User: Which surface does this minibinder cover on its target, an ABC transporter ATPase from Flavobacteriales?

Target: MLVDFKSLNKNSRVWVFQSVTLIDDYIVETIKEKLTLFLSEWKSHQNNVKSSFEIISNTFIIIAVDENNLVSGCSIDSLVNFVKELENTHDLQLLDKFHVKFIKNGEIHTLHLNDFKILCKKLKSDEKLVVYNNLINNINELENNWKVDIRNSWHNRFLI

Starting binder: DAEEVINGIIDFVKDDVRNGKAQLELSFIRAGIHVAYEDNRLKVKLVFDSDKEEEIYIFEVKGTPEEVLKKLREILEEYAEKLEEYQY

The predicted pose of the binder on its target:
Amino acid sequence: MLVDFKSLNKNSRVWVFQSVTLIDDYIVETIKEKLTLFLSEWKSHQNNVKSSFEIISNTFIIIAVDENNLVSGCSIDSLVNFVKELENTHDLQLLDKFHVKFIKNGEIHTLHLNDFKILCKKLKSDEKLVVYNNLINNINELENNWKVDIRNSWHNRFLI
Amino acid sequence: DAEEVINGIIDFVKDDVRNGKAQLELSFIRAGIHVAYEDNRLKVKLVFDSDKEEEIYIFEVKGTPEEVLKKLREILEEYAEKLEEYQY
């Protein structure tokens, strides 16, 4: 059951699917239509799941679920298959694990983890670098711990 | 695919392990992979989240960089089928 994102409990489970490349505006609108349909009928344990989504900066597809207990493996498999179909249909990479999104000059940039590590070694000791920390689990963490200075992310290890 | 993930992990950590200290954290939809090397100890934590349970596998291996890199690949390959299933 699709609901308004702001109506979801702050402990709602969150998944962030980041695109390696920017998603064209036209494709973003198509994905919103497909997400609306998918989430309206998405079920866990034969019950409708309270869920919502946001697409941020033509880059992040954020899905949140306010299921108090557990989202079943079958429900998660259907989510994964839906995302794979988005990848195939729109020629996107939404399941990549080896790229870092960060902000440089007010814009989102992408580097492979190996190249990001090199960038971090060149940072001055007091220079801020905002990163997208996708190691977050719920809406509260999405709001407070997702878009953060690198020193508040696991990526801080690359500075040392 | 599992092979791509395994190779990516090894390629990312190998030079850091050889220099004595490494860390990597990967979060998937239904899995987590944590790799750390410090003080000649490799720590690997694999988390797989199935329907109603969470499976956690923890390995701690003492050794030289080359010994632990070999063991790291062996650990990841032992779980390759789960990685293929849960890497999303």

Expert: It covers a mix of helices, strands and loops with exposed hydrophobic side chains among charged ones. On the binder's first helix, F12 sits against target L113, N114, K117 and F158, and D16 forms a salt bridge with target K117. Its first strand runs past target R157, W154, L135, F98 and K97. The following loop reaches target W15, F17, I76, D77 and V80, and the binder's terminal Y88 rests on target V80, K84 and L95. All structures and binding outcomes here are computed, not measured.

User: With that design as the baseline, what do the binder substitutions S27K and F28R do?

Expert: The design ranks worse. Both lie in the first strand, where S27 grazes target K97 and L135 and F28 leans on K97. The variant has no reliable placement, so its contacts are unknown, but two added positive charges near a target lysine may be unfavorable.

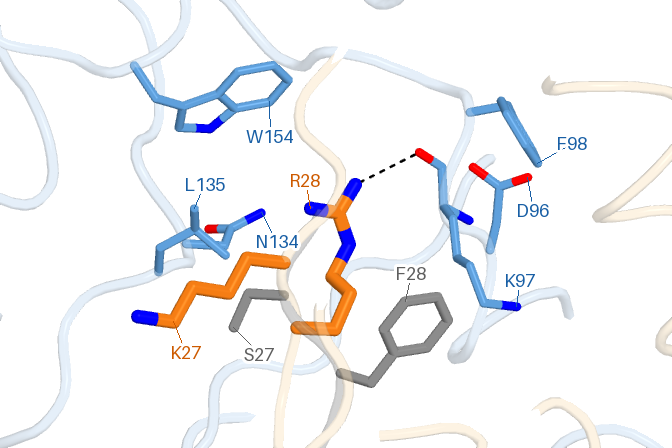
S27K and F28R near target K97, F98 and L135, with old side chains gray, new ones orange and target residues blue. In every panel, a dashed line is a polar contact in that particular model; the description keeps to bonds found in a majority of the models.

User: How about F12Y with R30K?

Expert: This pair also ranks worse, and its binding position is uncertain. Binder F12 occupies a largely hydrophobic site that might not accommodate a hydroxyl. Binder R30 lies on target I76 and pairs with D77, a geometry lysine may not reproduce. Either substitution could be responsible.

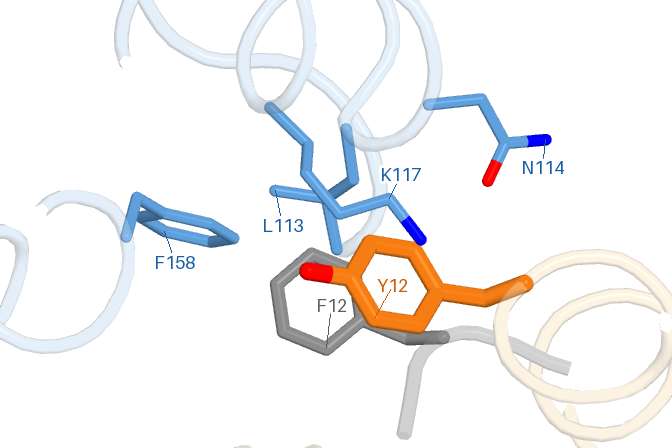
F12Y among target L113, N114, K117 and F158.

User: What happens with K21N and D51Q?

Expert: The ranking is about the same, so neither is kept. Both are loop positions. Binder N21 removes a positive charge near target R157 but makes no lasting contact. Binder Q51 gives up aspartate's hydrogen bond to the target G73 backbone, while touching V71 and I76 as well as G73.

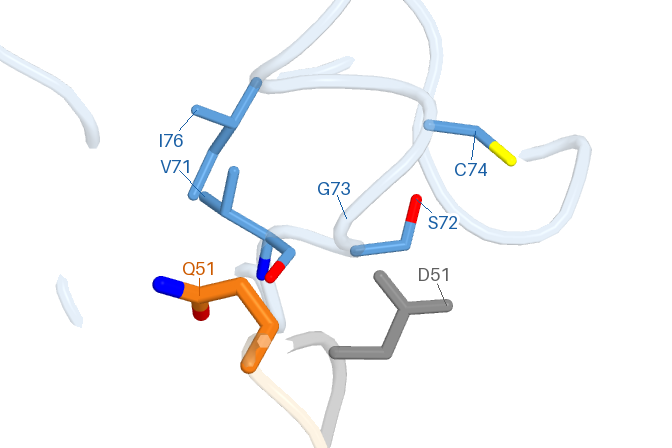
D51Q beside target V71, G73 and I76.

User: And a round combining I9P, E25Q, F28W and Y88R?

Expert: It is predicted to bind far worse, with no dependable arrangement on the target. In the baseline, binder I9 touches target F98, and binder E25 lies on target L135 and W154. Proline may disrupt the helix, tryptophan may crowd target K97, and arginine replaces the ring resting on target L95. These effects cannot be separated.

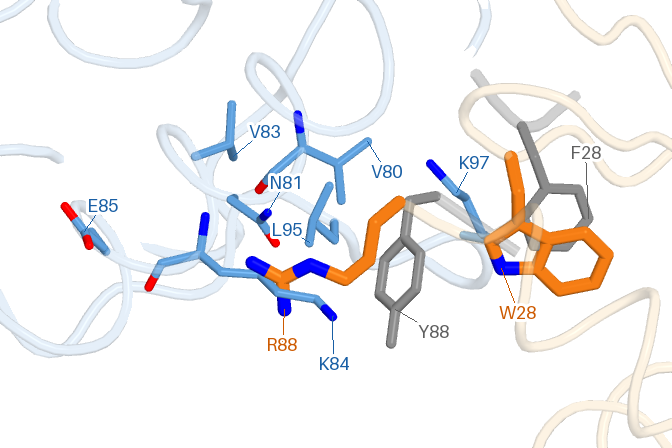
Y88R and F28W near target K84, L95 and K97, with the variant overlaid on the earlier pose.

User: What about E25K and I29P?

Expert: This design ranks better and becomes the baseline. Binder K25 lies on target L135 and W154 as glutamate did, suggesting that the hydrocarbon stem serves in both. Binder P29 keeps target F17 and V80, though not W15 in this model. Binder R30 gains packing against target D77, while binder I9 loses target F98 and binder Q23 loses its hydrogen bond to target R157. Proline may stiffen the loop in a useful shape, but the contacts do not clearly explain the gain.

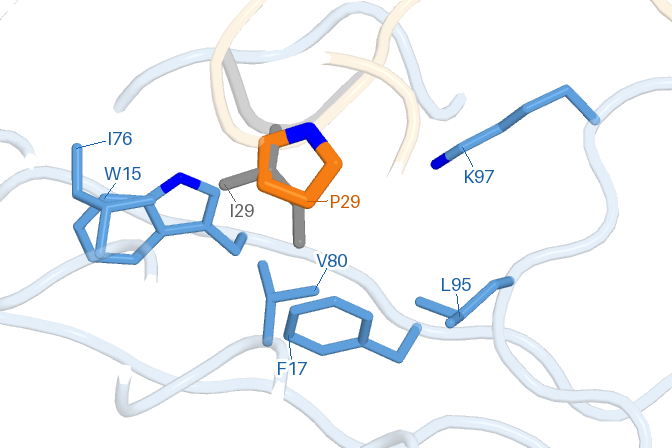
I29P near target W15, F17 and V80.

User: From there, how do L26Y and Y88D fare?

Expert: They rank far worse, and the complex cannot be modelled with confidence. Baseline L26 rests on target F98, and baseline Y88 on target L95. Tyrosine may be too bulky for the first site, and a short, charged aspartate is a poor partner for leucine at the second.

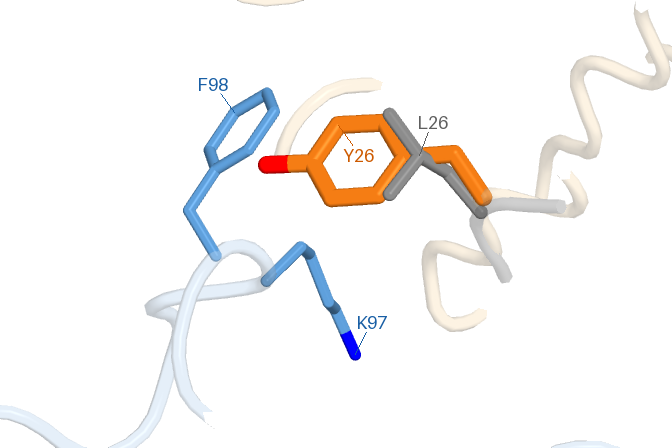
L26Y beside target K97 and F98, with the variant overlaid on the earlier pose.

User: What do S27D and Y88R give?

Expert: Predicted binding is far worse, with no trustworthy new contacts. Binder S27 has a backbone hydrogen bond with target K97 in the baseline. Aspartate could keep that in principle, but it tends to suit strands poorly. Losing the tyrosine ring against target L95 is another possible cause.

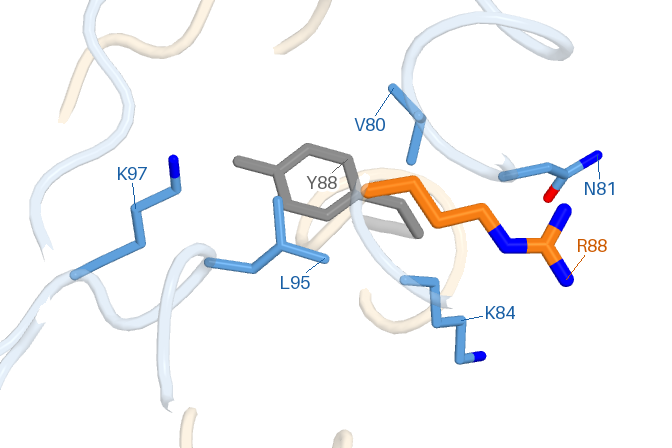
Y88R near target V80, K84 and L95.

User: And K25E with L26K?

Expert: The variant ranks far worse and has no clear docking position. K25E restores the starting glutamate, which could contact target L135 and W154. L26K puts a charge where leucine meets target F98, close to target K97. That makes it the likelier cause, though this round does not isolate it.

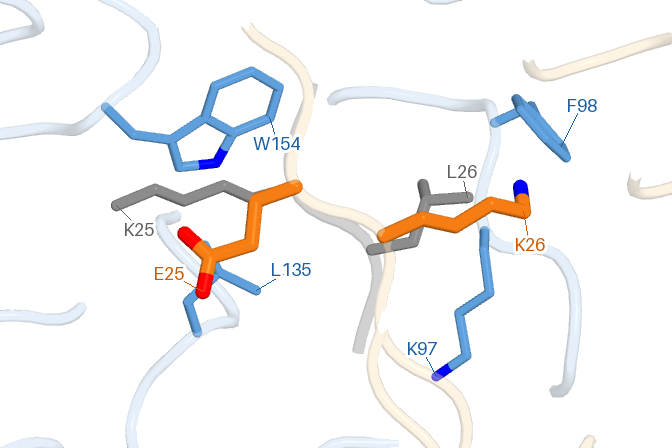
K25E and L26K near target K97, F98, L135 and W154, with the variant overlaid on the earlier pose.

User: What is the result of G8Q and Q23E?

Expert: The binder is predicted to bind better, and both substitutions join the baseline. In the first helix, G8 hardly reaches target F98, whereas glutamine has a side chain to lay against the ring. In the first strand, E23 keeps the contact with target R157 and adds a salt bridge. Both the added packing and the charge pairing plausibly help.

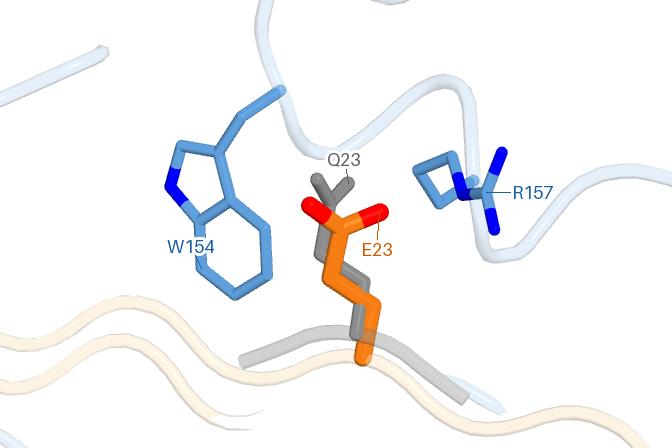
Q23E beside target W154 and R157.

User: How does a round of Q8Y, I9V, E23Q and L26Q compare?

Expert: It ranks far worse, leaving the binder's placement unresolved. E23Q removes the charge that pairs with target R157, and L26Q makes a hydrophobic contact with target K97 and F98 polar. Binder Q8 lies against target F98 and binder I9 just brushes it, so much of that ring's surroundings changes at once.

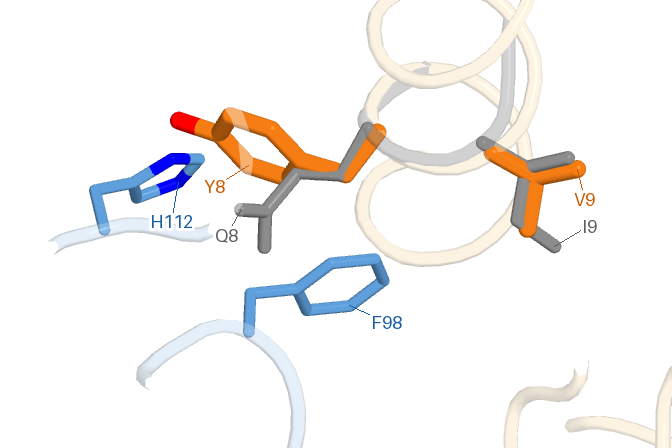
Q8Y and I9V near target F98 and H112, with the variant overlaid on the earlier pose.

User: What about D11Q and K21Y?

Expert: The ranking is essentially unchanged, and the baseline stays. Binder position 11 only skims target N114 with either residue. Binder Y21 removes a like charge near target R157, hydrogen bonds to it, and contacts both it and I160. Binder Q8 also gains a hydrogen bond to target H112, and binder I9 settles against target F98. Added contacts do not necessarily improve a prediction.

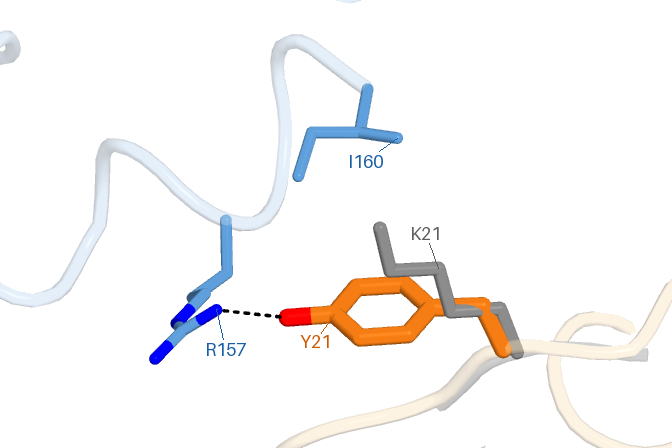
K21Y beside target R157 and I160.

User: And E23D with P29M?

Expert: That pair ranks worse. Binder D23 retains the salt bridge to target R157. In this baseline, P29 contacts target W15, F17 and V80 and has a backbone hydrogen bond with R13. Methionine keeps all of these and adds target L79. However, binder S27 loses its backbone hydrogen bond with target K97, and binder R30 loses its hydrogen bond and packing with target G73. The shorter acid or the more flexible loop may shift these neighbors.

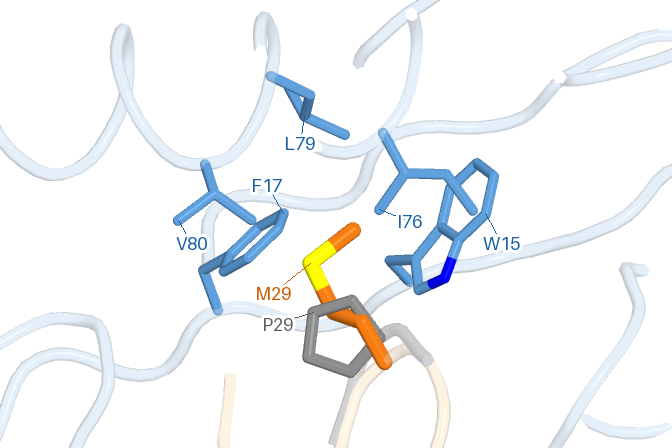
P29M among target W15, F17, L79 and V80.

User: What comes of N19E, K21R, E84N and E85K?

Expert: Together they rank better, and all four carry forward. Binder R21 lies against target R157 and hydrogen bonds to its backbone, although the like charges remain close. Arginine's flat, hydrogen-bonding end may offset that repulsion. Binder E19, in the first helix, newly grazes target K121. Positions 84 and 85 in the binder's second helix make no stable target contact before or after. R21 cannot take sole credit, especially as tyrosine there also added contacts without an overall gain.

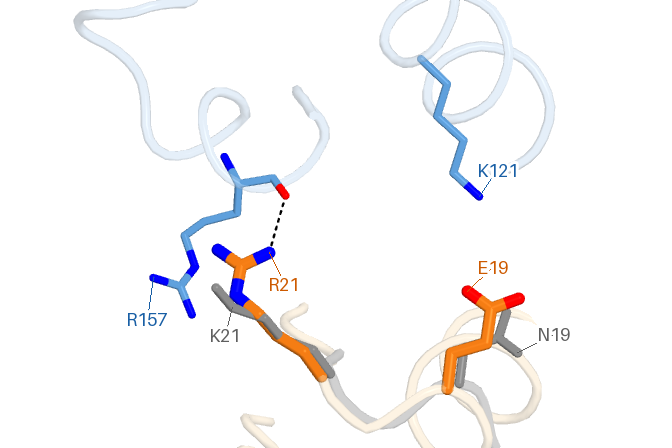
K21R and N19E near target K121 and R157.

User: How do S27P and E77N do?

Expert: They are predicted to bind far worse. Binder P27 touches target L135, but the backbone hydrogen bond with target K97 is gone, as is the bond from binder R30 to the target G73 backbone. Proline has no amide hydrogen and restricts backbone shape, which probably disturbs the strand. Binder position 77, in the second helix, has no steady contact either way.

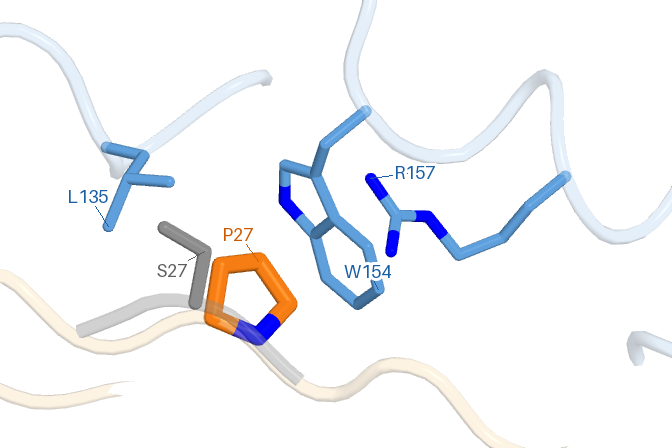
S27P near target L135, W154 and R157, with the old binder overlaid on the new pose.

User: What about E19G, L26S, F28V and Y88R?

Expert: This round ranks far worse and yields no convincing complex. Binder E19 has only a marginal contact with target K121. The other substitutions shrink the side chains covering target K97 and F98 and put a positive charge by target K84 and L95. Lost hydrophobic packing is a reasonable explanation.

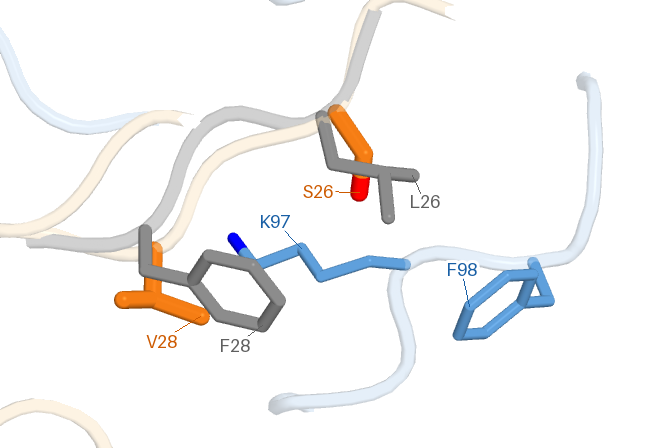
L26S and F28V beside target K97 and F98, with the variant overlaid on the earlier pose.

User: And D1G with S27P?

Expert: The design ranks far worse. Binder position 1 makes no steady contact as either residue. Binder P27 again exchanges the hydrogen bond with target K97 for contact with L135, and binder P29 loses target W15. The same outcome alongside two different non-contacting substitutions points strongly to S27P.

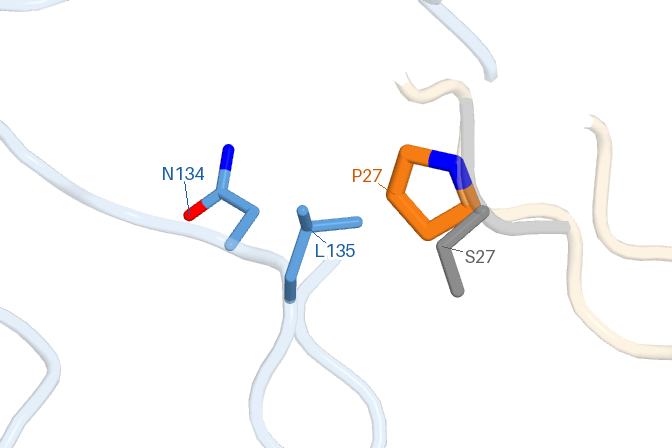
S27P beside target N134 and L135.

User: Which design is best overall?

Expert: The one carrying G8Q, N19E, K21R, Q23E, E25K, I29P, E84N and E85K. It ranks far better than the start, and its interface is confidently predicted.

Final binder: DAEEVINQIIDFVKDDVREGRAELKLSFPRAGIHVAYEDNRLKVKLVFDSDKEEEIYIFEVKGTPEEVLKKLREILEEYAEKLNKYQY

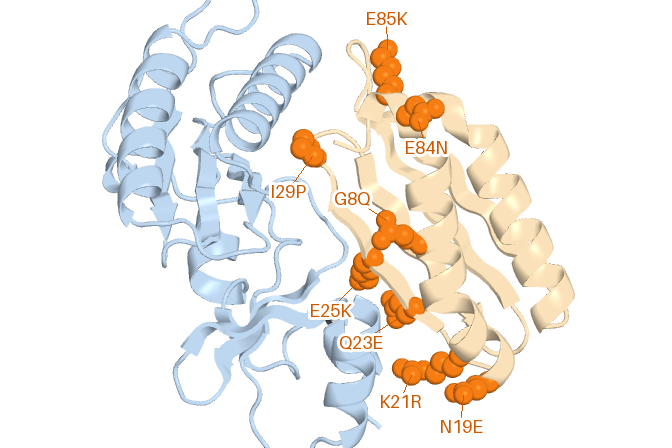
The whole final complex, with the target pale blue, the binder pale orange and side chains that differ from the start as orange spheres.

User: What does this target want from a binder?

Expert: The predictions favor hydrophobic cover for target K97 and F98, supplied by binder L26 and F28, with a backbone hydrogen bond at binder position 27 between them. They also favor keeping binder F12 against target L113 and F158, and binder Y88 against target K84 and L95.

Around these, the best design places binder Q8 on target F98, the long side chain of binder K25 over target L135 and W154, and a compact binder P29 on target W15, F17 and V80. Binder acids meet the target's positive residues: D16 with K117, E23 and E38 with R157, and D49 with R13. Binder R30 pairs with target D77, and binder R21 reaches the target R157 backbone.

The clearest thing to avoid is proline at binder position 27, even though proline fits the nearby loop. Every variant replacing binder L26 or Y88 also ranks far worse, and those replacing F12, F28 or R30 lose ground too. Those substitutions always come with others, so the predictions support keeping these residues without showing what each contributes alone.